Interviewer: The target is an MmcQ/YjbR family DNA-binding protein from Burkholderiales: MNYAKLVAHCKTLPHVEWERKWSNTLAFMVSRKMFALFILDEKDKPTDLWCKVDDDVFLSYTGQPGIRPAPYLARAKWIAMAPQAMSDAMAREVLGRARDLIFSKLPKRTQRALLAQHA

The starting nanobody, numbered sequentially along its chain, is: EVQLLESGGGEVQPGGSLRLSCAASGFSISDYFMSWYRQAPGKQREWVSVIFDETIIFYAESVKGRFTISRDNAKNTLYLQMSSLRAEDTAVYYCAKIVIASDGKFREYWGQGTLVTVKP

Predicted structure:
């Protein structure tokens, strides 16, 4: 996986916002709710990727080489993916699903308002 | 019942050192991101340091190289070792438990704080 390309990809997802947190993390959100977090090194290069997954596939992912429960986010069903964990194409699909999952948990009024913005 | 109790604050001369402690109860600090924040009089609360695990630790630029965050999981206690203290480090220091819920909501749970005063 190329983390820099995946950061750029996350910026293209519908209704996504992002912000730097804790100096060395880049958080991706929908309506202030997080679905992905990139860990940055001292040169602002992404070195790790944590993201939300569906509850029923969490154990399937964490059983694969290069994928582990995200530190302290296992209860929320977040995985951490090393660069060799999967292809860029698969990682883009996983990130899109992470965004969709968090979007689906927003209040229905909020979902309708976002979809009406056509953003 | 979740509690965070900071201690170790006090007065110190410029260039001095202090060690802050945060005793946690009602949860295990080994299960959560833990952080330190500070609030100077009349200013907004600012982030100081976070520990995700023993290998993933970040510091605000203003304290990098001077402060060290650590924890003792057996004592359920978070620490902030402060050195080369400056007048601008004067603040109430808070420890925080950080939670990201399954719906993506981000929350911070704060202690009551401990005052650090660095004499001018």
């Amino acid at each position: 996986m190329n983390y820099a390309k995946l950061v750029a990809h996350c910026k293209t997802l519908p209704h996504v916002e992002w912000e730097r947190k804790w100096s060395n993390t880049l958080a991706f959100m929908v309506s202030r709710k997080m679905f992905a977090l990139f860990i940055l090194d001292e040169k602002d290069k992404p070195t790790d990727l944590w993201c939300k997954v569906d509850d029923d596939v969490f154990l399937s992912y964490t059983g694969q080489p290069g994928i582990r429960p995200a530190p302290y986010l296992a209860r929320a069903k977040w995985i951490a993916m090393a660069p060799q964990a999967m292809s860029d194409a698969m990682a883009r699909e996983v990130l899109g699903r992470a965004r969709d999952l968090i979007f689906s948990k927003l209040p229905k009024r909020t979902q309708r308002a976002l979809l009406a913005q056509h953003a | 019942e979740v509690q965070l109790l900071e201690s170790g604050g006090g007065e110190v001369q410029p260039g001095g050192s202090l060690r802050l402690s945060c005793a946690a109860s009602g949860f295990s600090i080994s299960d959560y991101f833990m952080s330190w924040y500070r609030q100077a009089p009349g200013k907004q609360r600012e982030w100081v340091s976070v520990i995700f695990d023993e290998t993933i630790i970040f510091y605000a630029e203003s304290v990098k190289g001077r402060f060290t965050i650590s924890r003792d999981n057996a004592k359920n206690t978070l620490y902030l070792q402060m050195s080369s203290l400056r007048a601008e480090d004067t603040a109430v220091y808070y420890c925080a438990k950080i939670v990201i819920a399954s719906d993506g909501k981000f929350r911070e749970y704060w202690g009551q704080g401990t005052l650090v005063t660095v004499k001018p």

Designer: All structures and binding effects here are model predictions, not experimental findings.

Interviewer: The first step is D53->S in the binder's CDR2, where the aspartate rests against target Y72. What happens?

Designer: The substitution is computed to be favorable, so this variant becomes the reference, the best design so far and the basis for the next step. Serine only grazes target Y72. The gain may come from shedding a charge that is costly to shield from water beside an aromatic ring.

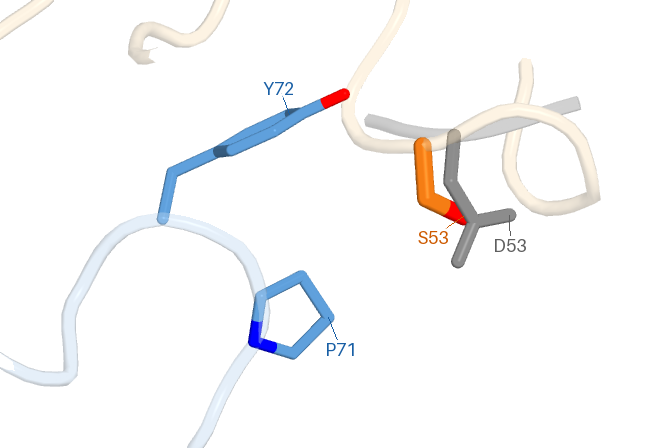
Binder D53->S near target P71 and Y72, with the old side chain gray, the new one orange and target residues blue. Only one of the repeated predictions is pictured each time, with dashes for its possible hydrogen bonds; a bond that most other predictions lack is treated as absent in the text.

Interviewer: What about D103->H in CDR3? That aspartate lies against target K105.

Designer: It is computed to be strongly unfavorable, and D103 stays. The variant cannot be placed reliably on the target, so its contacts are unknown. Losing a negative charge beside the lysine is a plausible cause.

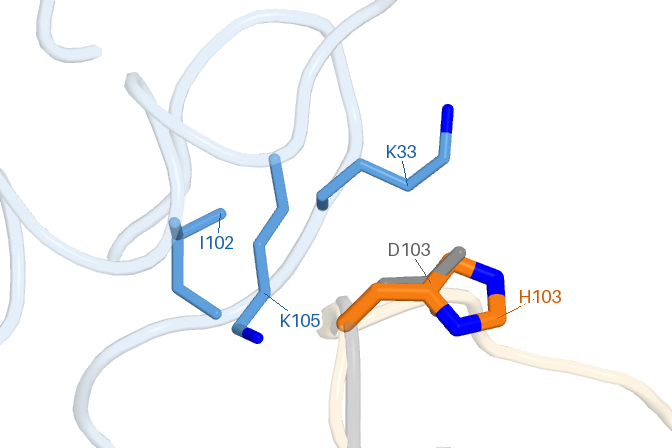
Binder D103->H with target K33, I102 and K105.

Interviewer: Next come F52->N and Y59->Q together. Binder F52 touches target W22, T25 and W50, while Y59 has a backbone hydrogen bond to target S23.

Designer: The pair is computed to be strongly unfavorable and is dropped. No dependable binding arrangement emerges. A small polar asparagine may be a poor partner for the tryptophans, but its effect cannot be separated from the glutamine's.

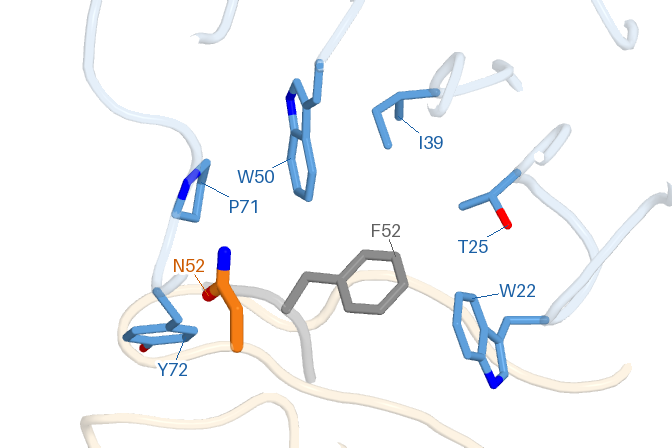
Binder F52->N, overlaid on the reference pose, with target W22, T25 and W50.

Interviewer: And E54->L with F106->N? Binder E54 has no consistent target contact, and F106, in CDR3, sits against target W22 and M34.

Designer: This combination is computed to be strongly unfavorable, leaving the reference unchanged. Again the pose is uncertain. Removing an aromatic ring from those nonpolar side chains could explain the loss, though the new leucine may contribute.

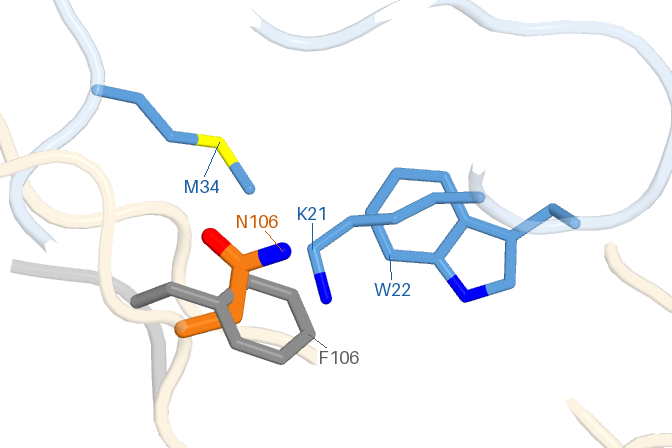
Binder F106->N, overlaid on the reference pose, with target K21, W22 and M34.

Interviewer: How does S102->I fare? This CDR3 serine contacts target A76.

Designer: Isoleucine is computed to be unfavorable, so serine remains. The new side chain only brushes target K52, D55, A76, I102 and K105. It probably brings a greasy group into largely charged surroundings without packing well enough to compensate.

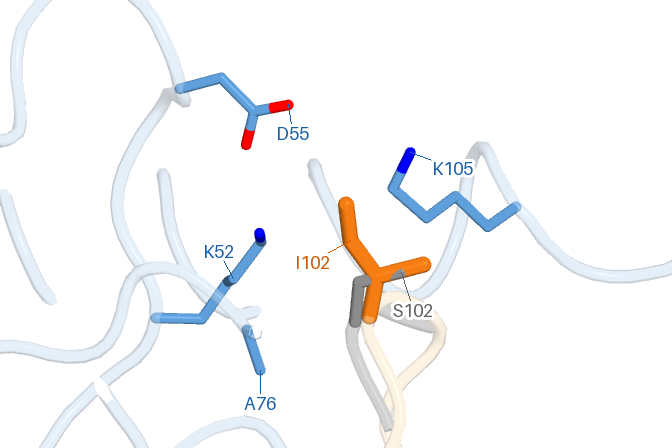
Binder S102->I among target K52, D55, A76 and K105.

Interviewer: Now take F52->L, at the CDR2 phenylalanine that meets target W22, T25 and W50.

Designer: That is computed to be strongly favorable, and L52 joins S53 in the reference. Of those partners, leucine keeps only target W22. Binder E54 gains a backbone hydrogen bond to target Y72, while binder F33 loses its packing with target P71. Perhaps the ring crowds this site, and a smaller hydrophobic side chain lets the loop settle. Touching more residues need not mean fitting better.

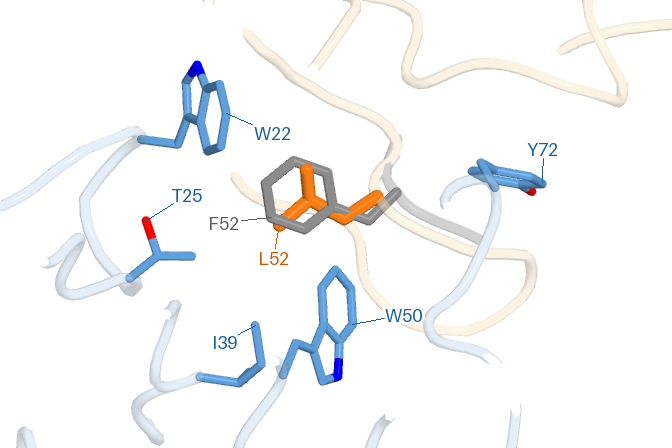
Binder F52->L with target W22, T25, W50 and Y72.

Interviewer: What of I29->F with F106->Y? Binder I29, in CDR1, makes no lasting contact with the target, and F106 leans on target W22 and M34.

Designer: Together they are computed to be favorable, and both enter the reference. Binder F29 has no lasting contact either, Y106 keeps the same partners, and the hydrogen bond from binder E54 to target Y72 disappears. These contacts do not explain the gain, and neither substitution can take the credit alone.

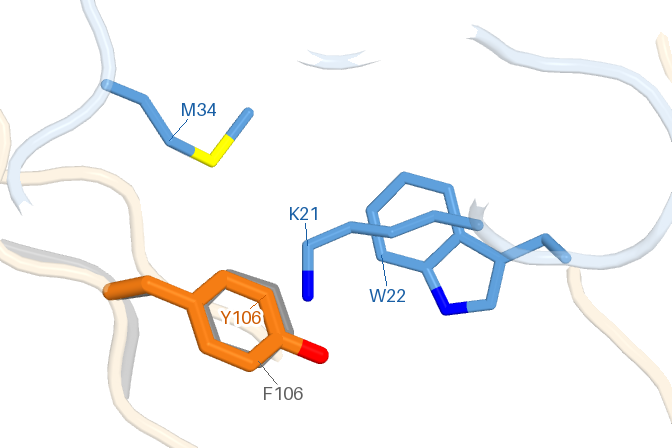
Binder F106->Y beside target K21, W22 and M34.

Interviewer: Binder F58, in CDR2, spans target N24, T25 and I39. What does F58->V do?

Designer: It is computed to be unfavorable, and the reference keeps F58. Valine retains only target N24. It is still hydrophobic, but seems too short to cover the patch that the flat ring reaches.

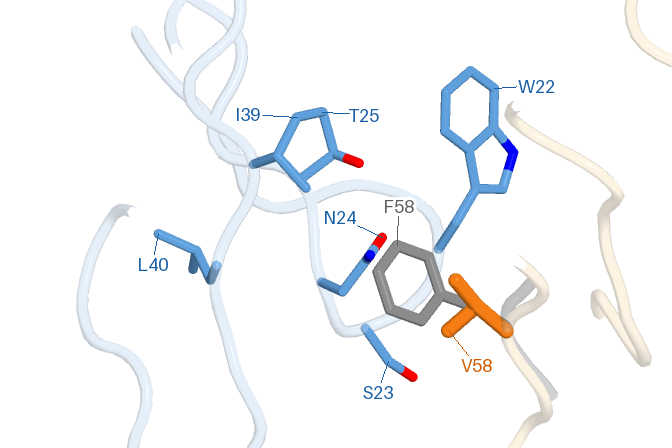
Binder F58->V with target N24, T25, I39 and their neighbors.

Interviewer: And D103->Y, replacing the binder aspartate next to target K105?

Designer: Tyrosine is computed to be unfavorable and is not kept. It packs against target K52, L101, I102 and K105, and binder S102 gains hydrogen bonds to the backbone of target A76 and to target W78. Meanwhile, the binder's own K105 loses contact with target K33. Since histidine and tyrosine both remove the negative charge, that charge may matter more than the added packing.

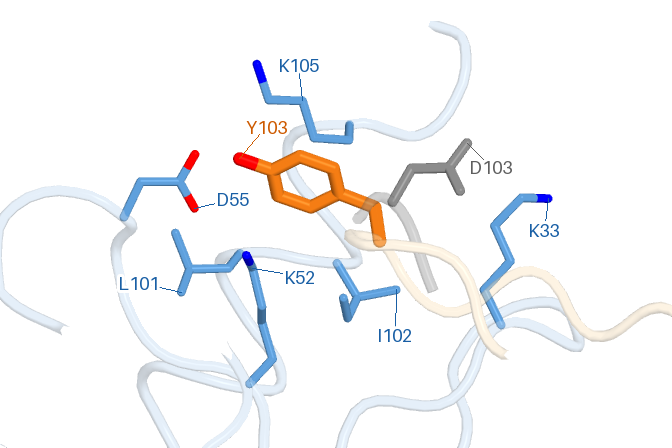
Binder D103->Y with target K33, K52, L101, I102 and K105.

Interviewer: The next step, L52->F, restores phenylalanine where the binder's leucine touches target W22. How does it compare with the current reference?

Designer: The reversal is computed to be strongly unfavorable, so L52 stays. The ring again reaches target W22, T25 and W50, but binder F33 loses its packing with target W50, as does binder S53 with target P71. This supports the idea that extra bulk here disturbs neighboring contacts.

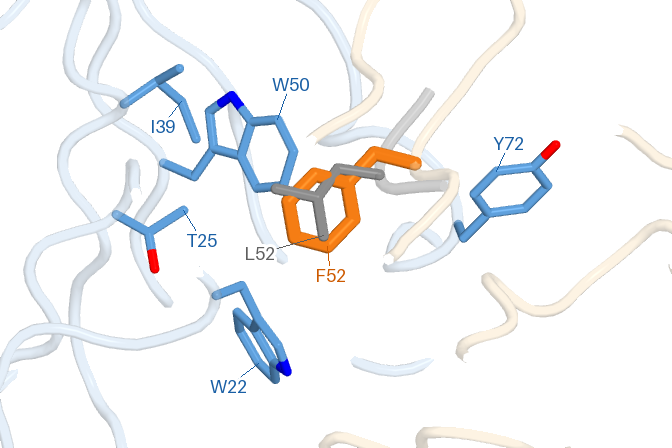
Binder L52->F with target W22, T25, I39 and W50.

Interviewer: What about L52->I with G104->Q? Binder L52 rests on target W22, and G104, in CDR3, shares a backbone-to-backbone hydrogen bond with target M34.

Designer: The result is computed to be strongly unfavorable, and neither is adopted. There is no trustworthy pose to inspect. Glycine may permit a close backbone approach that glutamine hinders, while isoleucine branches nearer the backbone than leucine and may fit differently. Either could be responsible.

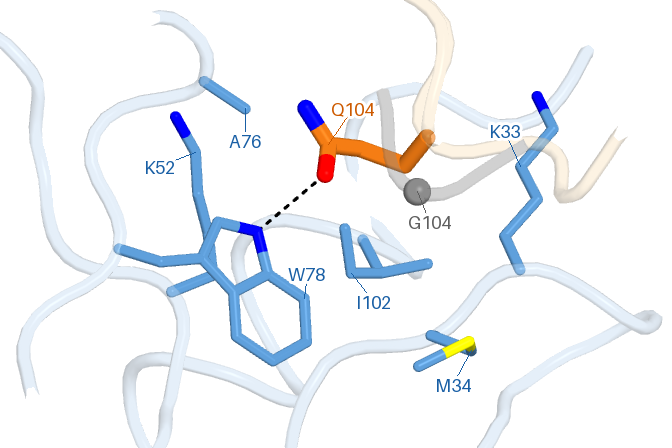
Binder G104->Q with target K33, M34, W78 and nearby residues.

Interviewer: In CDR1, Y32->R comes with F33->Y. Binder Y32 skims target Y72 and R75, while F33 nestles against target W50, Y72 and L73.

Designer: This pair is computed to be strongly unfavorable, so the reference holds. The variant's placement is too uncertain to assign contacts. Arginine might be repelled by target R75, or the added hydroxyl might sit poorly among nonpolar groups, but the step does not distinguish these possibilities.

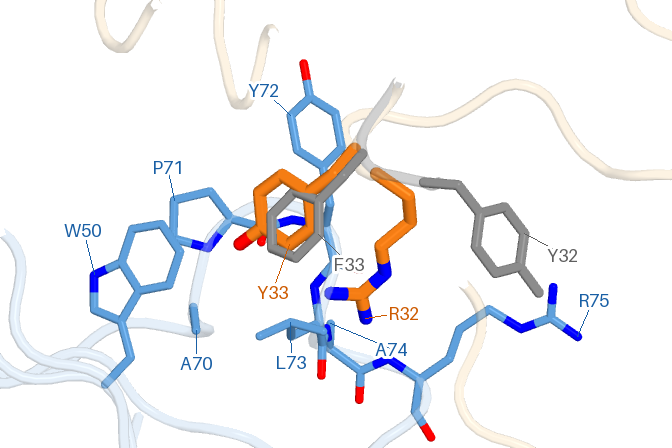
Binder Y32->R and F33->Y, overlaid on the reference pose, with target W50, Y72, L73 and R75.

Interviewer: How about Y106->H, at the binder tyrosine lying against target W22 and M34?

Designer: Histidine is computed to be unfavorable, and Y106 is retained. Both partners are still in contact, so the difference may lie in the quality of packing. A smaller, more polar ring probably covers tryptophan and methionine less well.

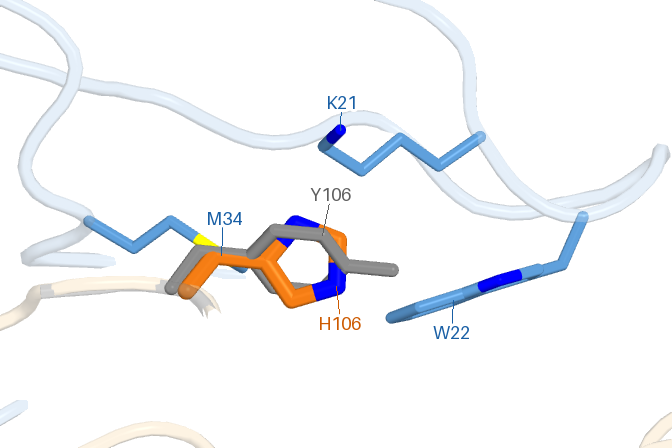
Binder Y106->H beside target K21, W22 and M34.

Interviewer: In this reference, binder S102 lightly touches target K52, A76, I102 and K105. What follows from S102->D?

Designer: It is computed to be roughly neutral, and serine stays. Aspartate forms salt bridges with target K52 and K105, plus a backbone hydrogen bond to that K52, but it also comes close to target D55. Repulsion between the acids, along with the cost of displacing water from charged groups, may cancel the attraction.

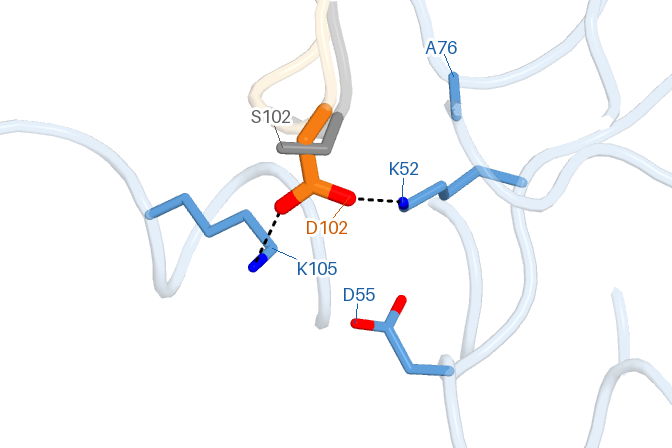
Binder S102->D among target K52, D55, A76 and K105.

Interviewer: And Y59->L? That binder tyrosine now makes only glancing contact with target S23.

Designer: The substitution is computed to be about neutral and is not carried forward. Leucine makes a backbone hydrogen bond to target S23, which needs no aromatic ring. This tolerance hints that F52->N matters more in the earlier pair, although Y59->Q is not isolated.

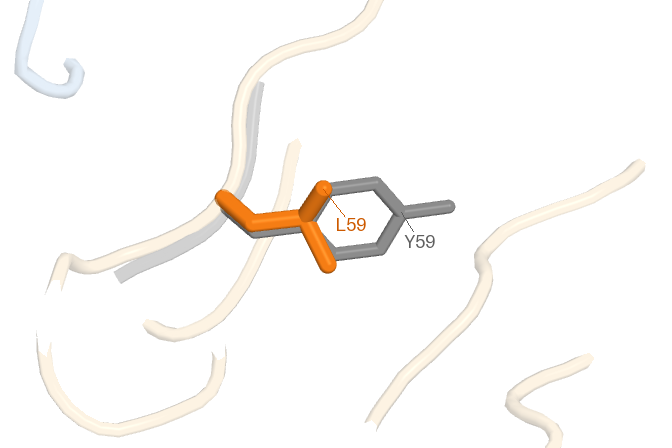
Binder Y59->L, with no target residue close enough to be drawn.

Interviewer: Consider F33->W with I56->T. Binder F33 contacts target W50, Y72 and L73, and I56, in CDR2, contacts target I39 and W50.

Designer: Jointly they are computed to be unfavorable, and both are set aside. Tryptophan keeps the old partners, adds target W22 and L37, and hydrogen-bonds to the backbone of target P71. Threonine keeps isoleucine's partners, and binder L52 now reaches target W50. The larger ring may crowd the site, or polar threonine may suit its hydrophobic neighbors poorly enough to mask a benefit.

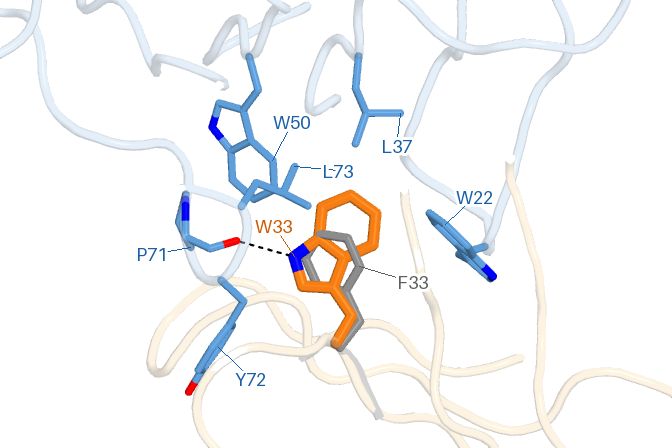
Binder F33->W with target W22, L37, W50, P71, Y72 and L73.

Interviewer: What happens with S30->Y and G104->N? Binder S30 just grazes target Y72, and G104 has its backbone hydrogen bond to target M34.

Designer: That variant is computed to be strongly unfavorable, and the reference stands. Binder Y30 packs against target Y72, but N104 loses the bond to target M34 and merely brushes target K33. Binder D103 trades its contact with target K105 for a backbone hydrogen bond to target K33, and binder F33 picks up target W22. A displaced CDR3 after losing glycine is a reasonable reading, though the tyrosine may share the blame.

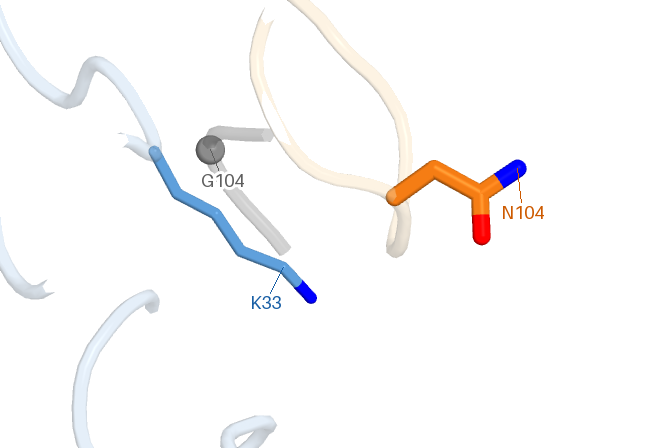
Binder G104->N near target K33, with the reference binder overlaid on the variant's pose.

Interviewer: And Y32->L, where the binder tyrosine lightly meets target Y72 and R75?

Designer: Leucine is computed to be unfavorable, so Y32 remains. It keeps a faint contact with target Y72 and none with R75. Such marginal contacts hardly explain the result, though the tyrosine might help shape CDR1.

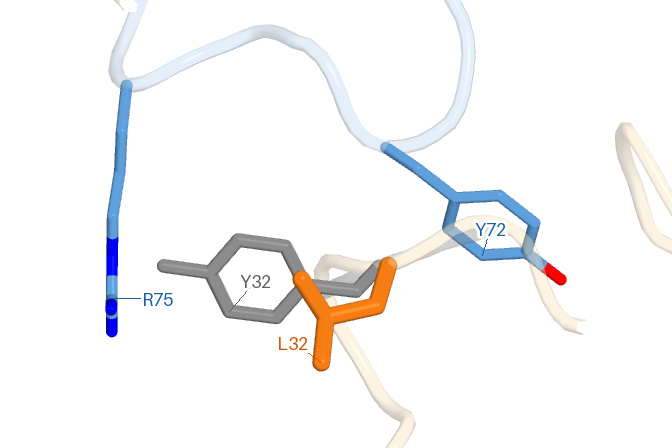
Binder Y32->L beside target Y72 and R75.

Interviewer: Which design comes out best overall?

Designer: It is the reference carrying I29->F, F52->L, D53->S and F106->Y. Relative to the start, that set is computed to be strongly favorable, and its interface is predicted with confidence.

Its sequence is: EVQLLESGGGEVQPGGSLRLSCAASGFSFSDYFMSWYRQAPGKQREWVSVILSETIIFYAESVKGRFTISRDNAKNTLYLQMSSLRAEDTAVYYCAKIVIASDGKYREYWGQGTLVTVKP

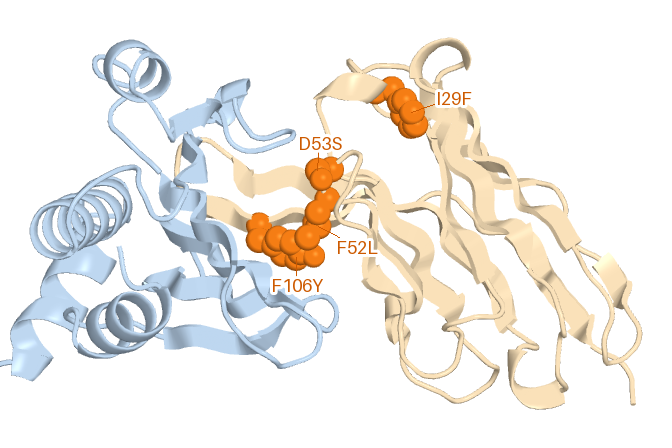
The whole final complex, with the target pale blue, the binder pale orange and side chains that differ from the start as orange spheres.

Interviewer: What does this target want from a binder?

Designer: The predictions favor well-fitted hydrophobic cover. Target W22 is surrounded by binder W47, V50, L52, I98 and Y106. Binder F33 covers target W50, Y72 and L73, binder I56 and F58 share target I39, and binder I100 meets target M34, L73 and W78. The clearest preferences on the binder are leucine over phenylalanine at 52, serine over aspartate at 53, and large aromatic side chains at 32, 58 and 106.

Around that core, they favor binder D103 beside target K105, and the final model also pairs binder D31 with target R75 in a salt bridge. Keeping binder G104 for its backbone bond to target M34 looks prudent, as does keeping F33 and I56, though that evidence comes only from paired substitutions. Binder position 59 tolerates leucine, and 102 accepts serine or aspartate. The predictions argue against isoleucine at 102, against giving up the charge at 103, and against adding bulk merely to touch more of the target.